Scientist: The target is a nucleotidyltransferase from Acinetobacter: MDGDFDFVSYDLDKMFGLLAKSNPTVLEWVRAHIVYFNAFPEWQGFRDGLLERIDYSALYHHYLSLAKGGMKVMQTADNFTYKKVFYSIRGLMSAELATQEQMPELLITDLFAQVNAIDPLRHWAEDYLEIKKQQKEKVQLPEAEQATILNLLEHKIEQLAEKSMQKADRRASLETYLTDYSRHLKQHYYQ

The starting design is a 64-residue minibinder: RNRIHFITDGGKIIFIIKVPNPSDKSSISIEEIKSVIKALLAERLSVKELEKALKERLKELLKR

Co-folded model of the target and the binder:
Amino acid sequence: MDGDFDFVSYDLDKMFGLLAKSNPTVLEWVRAHIVYFNAFPEWQGFRDGLLERIDYSALYHHYLSLAKGGMKVMQTADNFTYKKVFYSIRGLMSAELATQEQMPELLITDLFAQVNAIDPLRHWAEDYLEIKKQQKEKVQLPEAEQATILNLLEHKIEQLAEKSMQKADRRASLETYLTDYSRHLKQHYYQ
Amino acid sequence: RNRIHFITDGGKIIFIIKVPNPSDKSSISIEEIKSVIKALLAERLSVKELEKALKERLKELLKR
């Protein structure tokens, strides 16, 4: 049987470009818990420096945009699935953590621990883990539940919009850090 | 489901990483995968050749 493994390649310069914009997807790669191979010994120092310089305002807007985009998609024909709802909730929880300058944890149970225990979106997301375990994540929500969860998602977005995020110098510092590190890497390992 | 990312530059492999998935269940340990990768990197394969060889080796390990 074909295994559960899938392989993708991504260019280092493109990854750095997205990191400079605080793109959450490539940030997850850099923060990955499992490193099978690493060509240079300075990787830990790089990660520490990157994490100190995260542009949380940019990160907030990325997560908010992802959640809103998912909400639009789920409202198109046959797309209001448990999986899409879950990812919108995860995006909003992560956006909220960004407003508090907290890095959202990669493992979902660690992420839950960062969020208010009585948040109804957290409760919904915890219930989703059972749905996924039953392999029903692509099942559509019943129509009545769709209206209920959309109201919760929209209410959360309104709460987040009331918060002010100061645009900090961190973006400029992050861009400089990544540019300098990219140059350092290429000078040391490629000549 | 078990997505392994190859981060490359100019055909050279810089990182091989995986973002853990809480639903992951694999009969192949992290250490076994590291061992296979170490062996394949010694063969001076292109990135595409390494991906193919790694896929084949992991399929063999899943059959045991």

Colleague: Every structure and every effect on binding here is computed by a prediction model, not measured.

Scientist: Binder E51, in helix 2, hydrogen-bonds to target S9. If you tried E51D, what would you anticipate for binding?

Colleague: A predicted decline. D51 touches target F7 but loses the hydrogen bond, probably because aspartate is one carbon shorter. The starting design remains the template, the best so far, on which each variant is built.

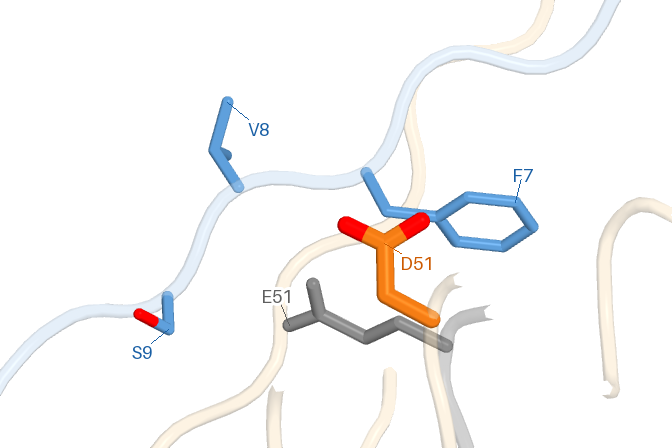
E51D beside target F7, V8 and S9, with the old side chain gray, the new one orange and target residues blue. Throughout, dashed lines are the polar contacts of just the one model drawn; the description keeps to bonds found in a majority of the models.

Scientist: Binder I37 and L41, in helix 1, touch target Y36 and F37 respectively, and L58, in helix 2, touches target F5 and F7. Does I37V+L41W+L58V render the binder less effective?

Colleague: Yes, far less effective in the prediction. W41 and V58 keep their partners, but V37 only grazes target Y36 and F37. Smaller side chains may cover these rings poorly, though no single swap can be blamed.

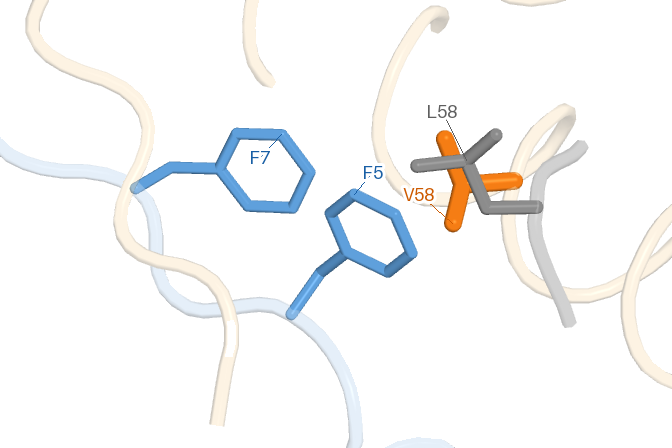
L58V with target F5 and F7.

Scientist: Binder I17, in strand 2, rests against target W29, A32 and V35. Is the binder worse than the template after I17V?

Colleague: No, it is predicted to bind better, and this becomes the template. V17 keeps target W29 and V35, while binder V19 gains target E28 and binder S23 gains target K132. Valine suits a strand as isoleucine does, and its smaller size may let the strand settle more comfortably.

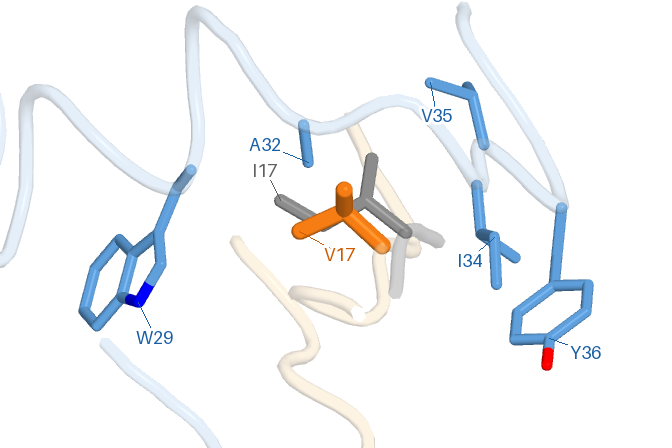
I17V among target W29, A32, I34, V35 and Y36.

Scientist: The binder's terminal R1 touches target D6, its strand 2 F15 touches target V35, N38, F40 and W43, and its helix 2 K55 touches target F7. What would you anticipate from R1K+F15L+K55V?

Colleague: A decline in modelled binding. K1 and V55 keep their partners, but L15 loses target V35 and F40, and binder D9 loses its salt bridge to target K186. The missing ring is a plausible cause, although three swaps come together.

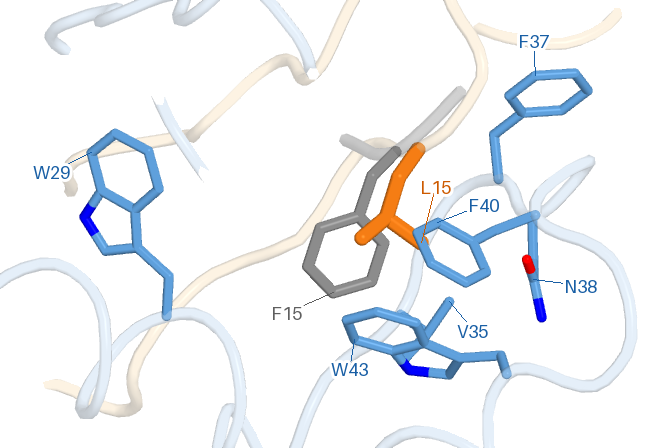
F15L with target residues including V35, N38, F40 and W43.

Scientist: Binder H5, in strand 1, lies against target W29. Does H5R make the binder less effective?

Colleague: Yes, the prediction is less effective binding. R5 touches target V8 and W29 and forms a salt bridge with target D6, but binder R3 loses both D6 and V8. The new arginine seems to displace its neighbour instead of adding an interaction.

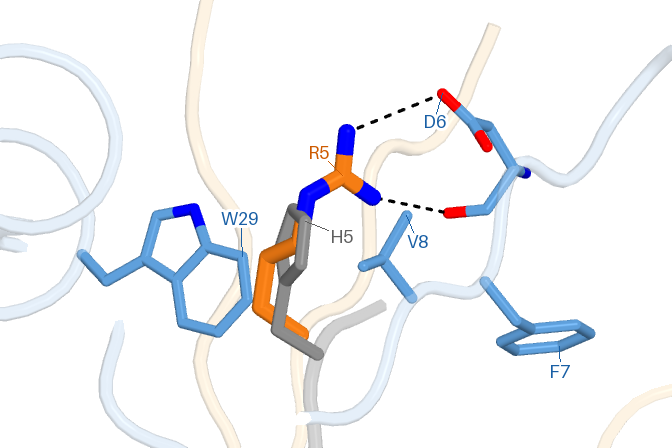
H5R beside target D6, F7, V8 and W29.

Scientist: Back to binder F15, with its ring among target V35, N38, F40 and W43. Is the binder worse after F15I alone?

Colleague: Yes, it is expected to bind worse. I15 holds the other three partners but loses target F40, as leucine does. That suggests this pocket needs the reach and flat face of an aromatic ring.

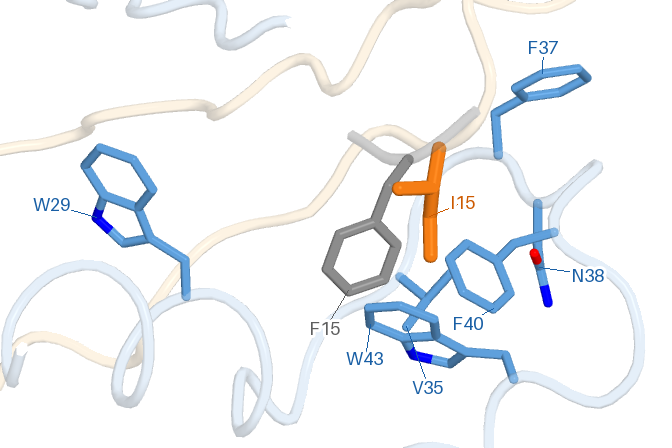
F15I with target residues including V35, N38, F40 and W43.

Scientist: Binder I33, in helix 1, spans target F5 and Y36. If you tried I33L, what would you expect?

Colleague: A decline in predicted binding. L33 keeps target Y36 but loses F5. The two side chains are the same size, so the position of the branch probably decides whether both rings are reached.

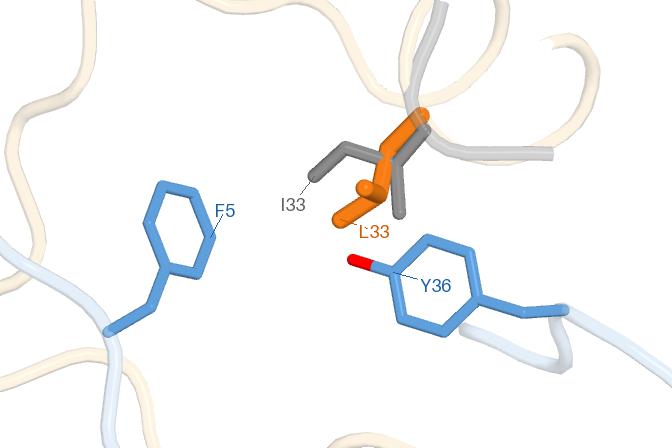
I33L with target F5 and Y36.

Scientist: Binder V47, in helix 2, only brushes target S9. Does V47D render it less effective?

Colleague: Yes, less effective as modelled. D47 finds no lasting partner, and binder S23 loses a hydrogen bond to target K132. The local contacts explain little; aspartate may simply suit this part of the binder's fold less well.

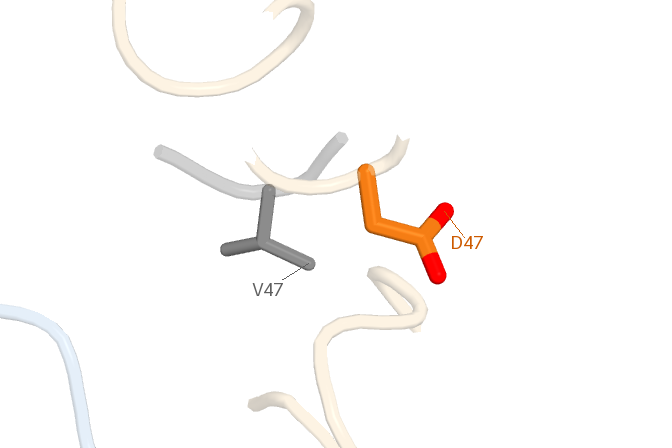
V47D, with the old binder laid onto the new pose and no target residue near enough to draw.

Scientist: In binder strand 2, I14 pairs with the backbone of target A39 and touches F40, while V19 touches target E28 and W29. Binder L41 meets target F37. Is I14V+V19L+L41Q worse than the template?

Colleague: Yes, it is predicted to bind far worse, and the binder shifts on the target. V14 keeps its contacts, L19 loses target E28, and Q41 lets go of target F37. Polar glutamine may be a poor partner for that ring, but its share is not isolated.

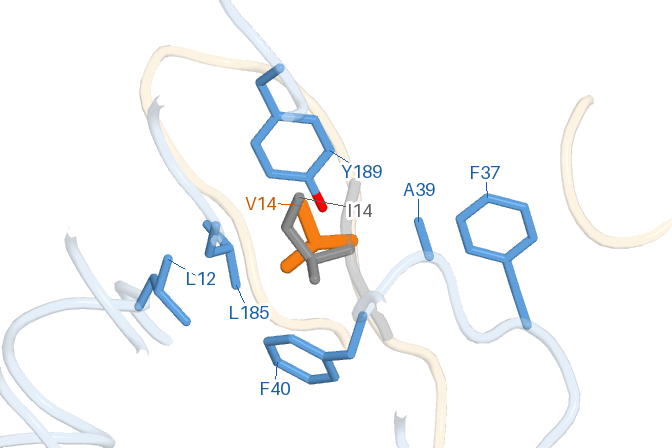
I14V with target residues including L12, F37, A39 and F40.

Scientist: Binder T8, in strand 1, makes backbone hydrogen bonds with target Y10 and L12. In helix 2, E51 bonds to target S9 and L62 touches target G3 and F5. What would you anticipate from T8K+E51L+L62Y?

Colleague: A steep predicted decline. The binder cannot be placed reliably on the target, so there are no trustworthy new contacts to explain it.

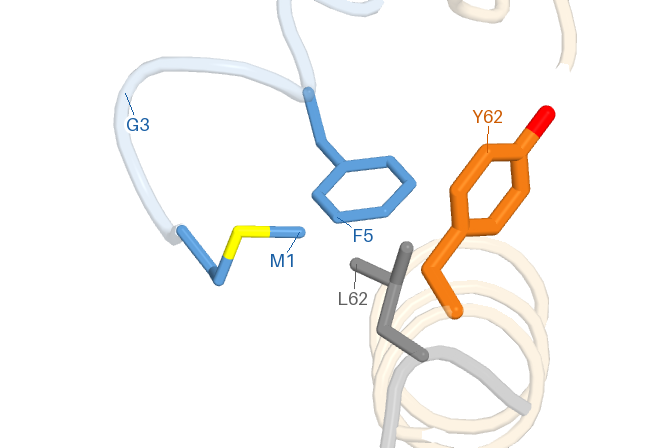
L62Y with target M1, G3 and F5.

Scientist: Given those backbone bonds to target Y10 and L12, does T8S alone make the binder less effective?

Colleague: No, about equally effective in the prediction, so the template keeps T8. S8 makes the same bonds, which suggests that threonine's extra methyl group adds little.

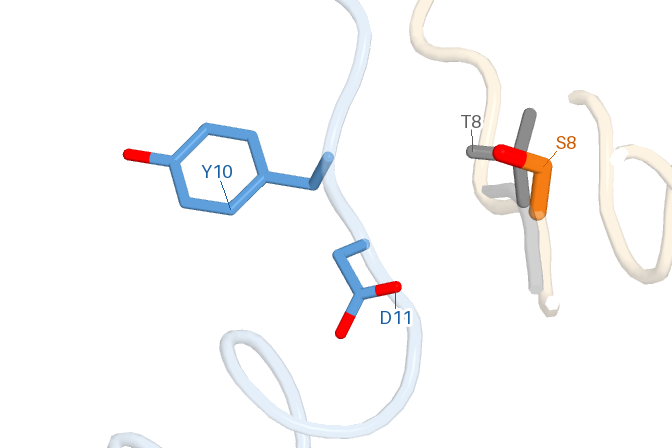
T8S beside target Y10 and D11.

Scientist: In this template, binder L58 leans on target F5. Is the binder worse after L58Y?

Colleague: Yes, its computed binding is far worse. Y58 still touches target F5, but binder I28 loses that ring and binder E51 loses its bond to target S9. The bulkier tyrosine may push the surrounding packing out of place.

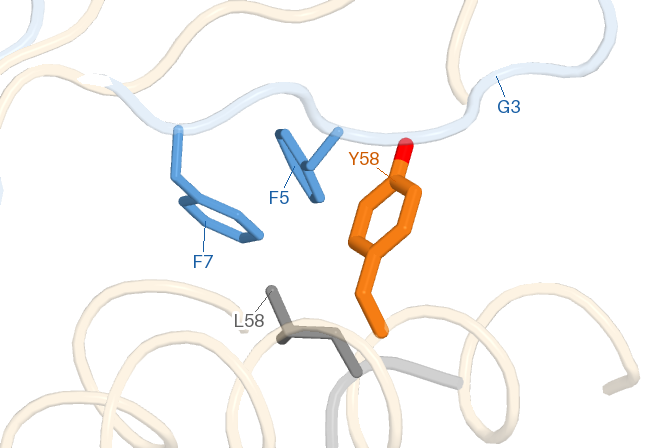
L58Y with target G3, F5 and F7.

Scientist: Binder H5 touches target W29, and in helix 1, I30 touches target I34 and K34 touches target Y36. What would you anticipate from H5I+I30D+K34D?

Colleague: A predicted improvement, so all three swaps join I17V in the template. I5 contacts target V8 and W29, D30 keeps target I34 and adds a hydrogen bond to Y36, and D34 stays against that tyrosine. A hydrophobic, strand-friendly isoleucine and the new polar contact could both help; this variant cannot separate them.

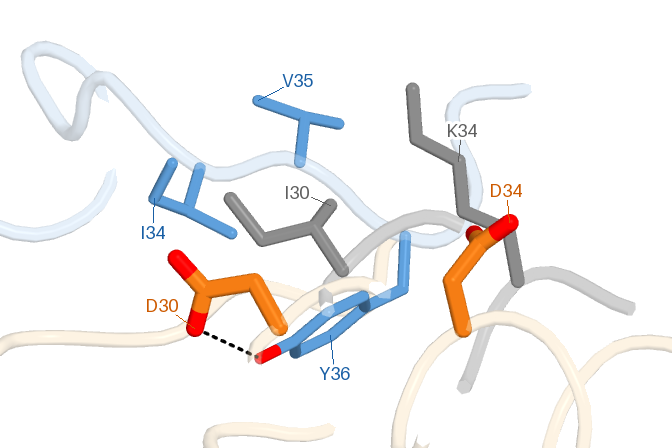
I30D and K34D beside target I34, V35 and Y36.

Scientist: Binder N2, in the opening loop, touches target F5 and pairs with the backbone of target D6. Does N2K render the binder less effective?

Colleague: Yes, less effective by prediction. K2 keeps both contacts and adds a backbone bond to target D4, while binder V19 loses target W29. With other contacts also gained, the cause is unclear.

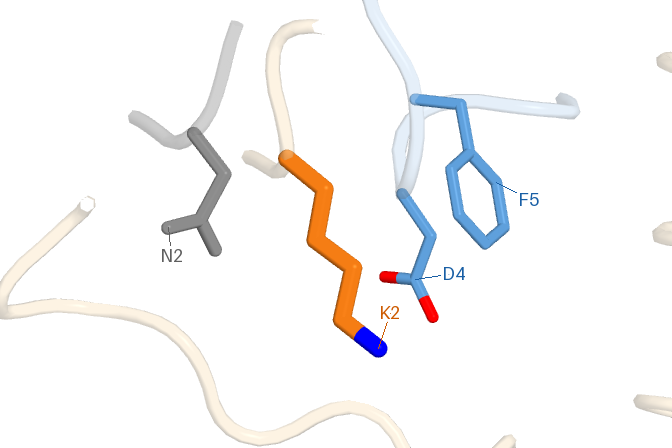
N2K beside target D4 and F5.

Scientist: Binder D34 sits against target Y36. Is the binder worse than the template after D34R?

Colleague: No, it is predicted to bind about the same, and D34 stays. R34 still touches target Y36 and adds a hydrogen bond to the backbone of target V35. Since reversing the charge changes so little, charge probably matters little here.

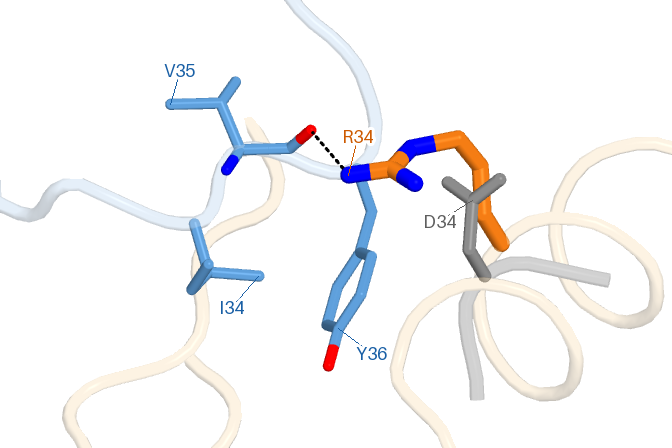
D34R beside target I34, V35 and Y36.

Scientist: Binder D9, in strand 1, touches target L12 and bonds to K186 and Y190, but lies near the target's acidic D11 and D13. Binder I16, in strand 2, pairs with target Y36 and F37, and L62 touches target G3. What would you expect from D9V+I16V+L62E?

Colleague: Essentially no change in predicted binding, so the template stands. V9 trades polar bonds and like-charge neighbours for packing against target L12, L185, Y189 and Y190. V16 keeps its contacts, and E62 bonds to the backbone of target D4 while nearing its negative charge. Gains and losses may cancel.

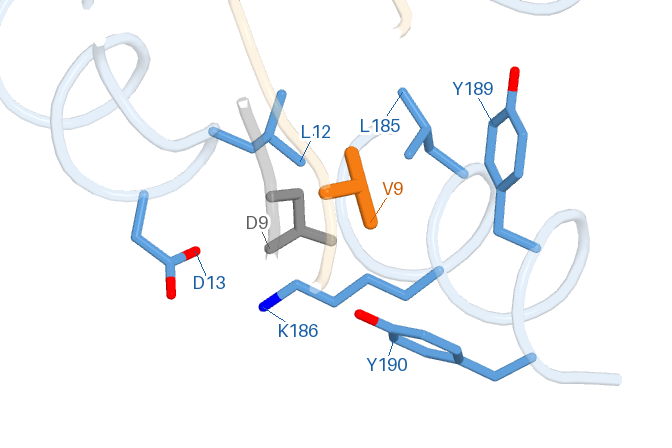
D9V among target L12, D13, L185, K186, Y189 and Y190.

Scientist: Binder I16 lies on target Y36 and F37, V17 on target W29, A32 and V35, and loop residue I28 on target F5. Does I16F+V17W+I28W make the binder less effective?

Colleague: Yes, far less effective as modelled. F16 keeps its partners, W17 reaches further to target M15, V30, H33 and W43, and W28 leaves target F5 for L107. Binder I7 also loses target W29. Together, the large rings probably crowd a surface that already fits closely.

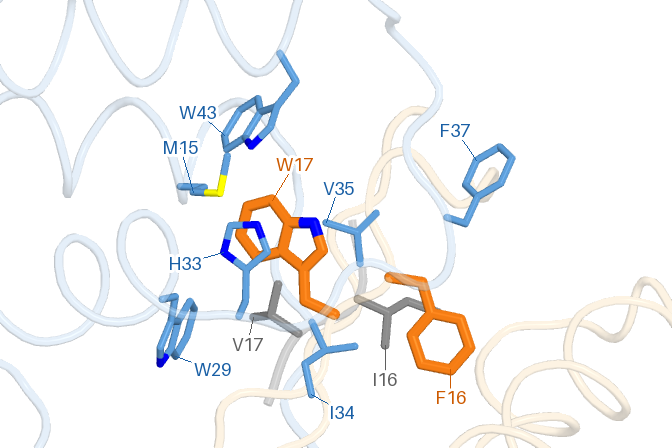
V17W and I16F with target residues including M15, W29, V35, F37 and W43.

Scientist: Binder D30 touches target I34 and hydrogen-bonds to target Y36. Is the binder worse after D30Q?

Colleague: Yes, it is predicted to bind far worse. Q30 keeps both contacts, so these do not explain the drop. Elsewhere, binder R1 loses a bond to target F5 and binder I14 loses target Y189. Aspartate's charge or short length may matter beyond the hydrogen bond itself.

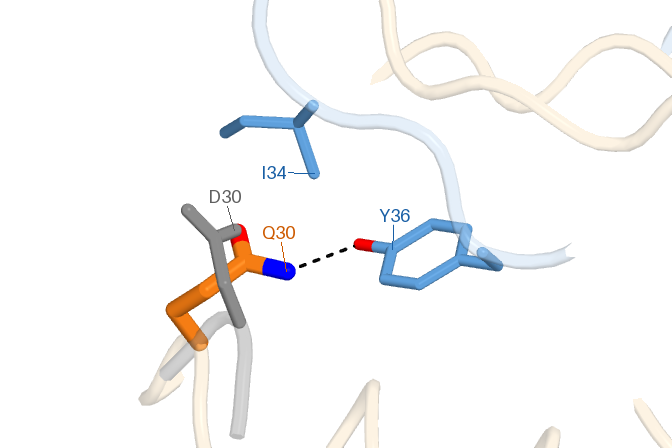
D30Q beside target I34 and Y36.

Scientist: Which design comes out best overall?

Colleague: The template carrying H5I+I17V+I30D+K34D, which has a confidently modelled interface and is predicted to bind better than the start: RNRIIFITDGGKIIFIVKVPNPSDKSSISDEEIDSVIKALLAERLSVKELEKALKERLKELLKR

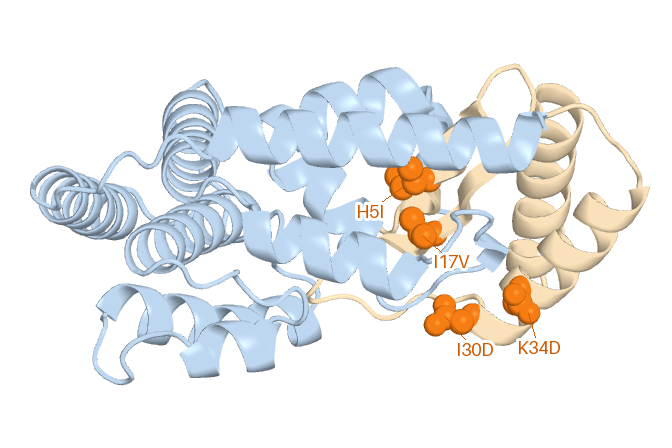
The whole final complex, with the target pale blue, the binder pale orange and side chains that differ from the start as orange spheres.

Scientist: So what does this target want from a binder?

Colleague: The predictions favor two binder strands that pair with the target's backbone: positions 4, 6 and 8 along target D6 to L12, and positions 14, 16 and 18 along target I34 to A39. On those strands, they favor aromatic F15 reaching target F40 and W43, and compact hydrophobic side chains, such as I5, I7 and V17, around target W29.

From the binder's helices, aliphatic I33, I37, L41, L54 and L58 cover the target's F5, F7, Y36 and F37 rings. Among polar residues, the predictions favor aspartate at binder position 30, beside target Y36, and glutamate at 51, long enough to reach target S9. Binder position 34 accepts either charge, and 8 accepts serine.

They disfavor removing the binder's ring at 15, moving the branch at 33, and placing lysine at 2, arginine at 5 or aspartate at 47. The strongest warnings are against glutamine at 30, tyrosine at 58 and several large rings added together where smaller side chains already fit.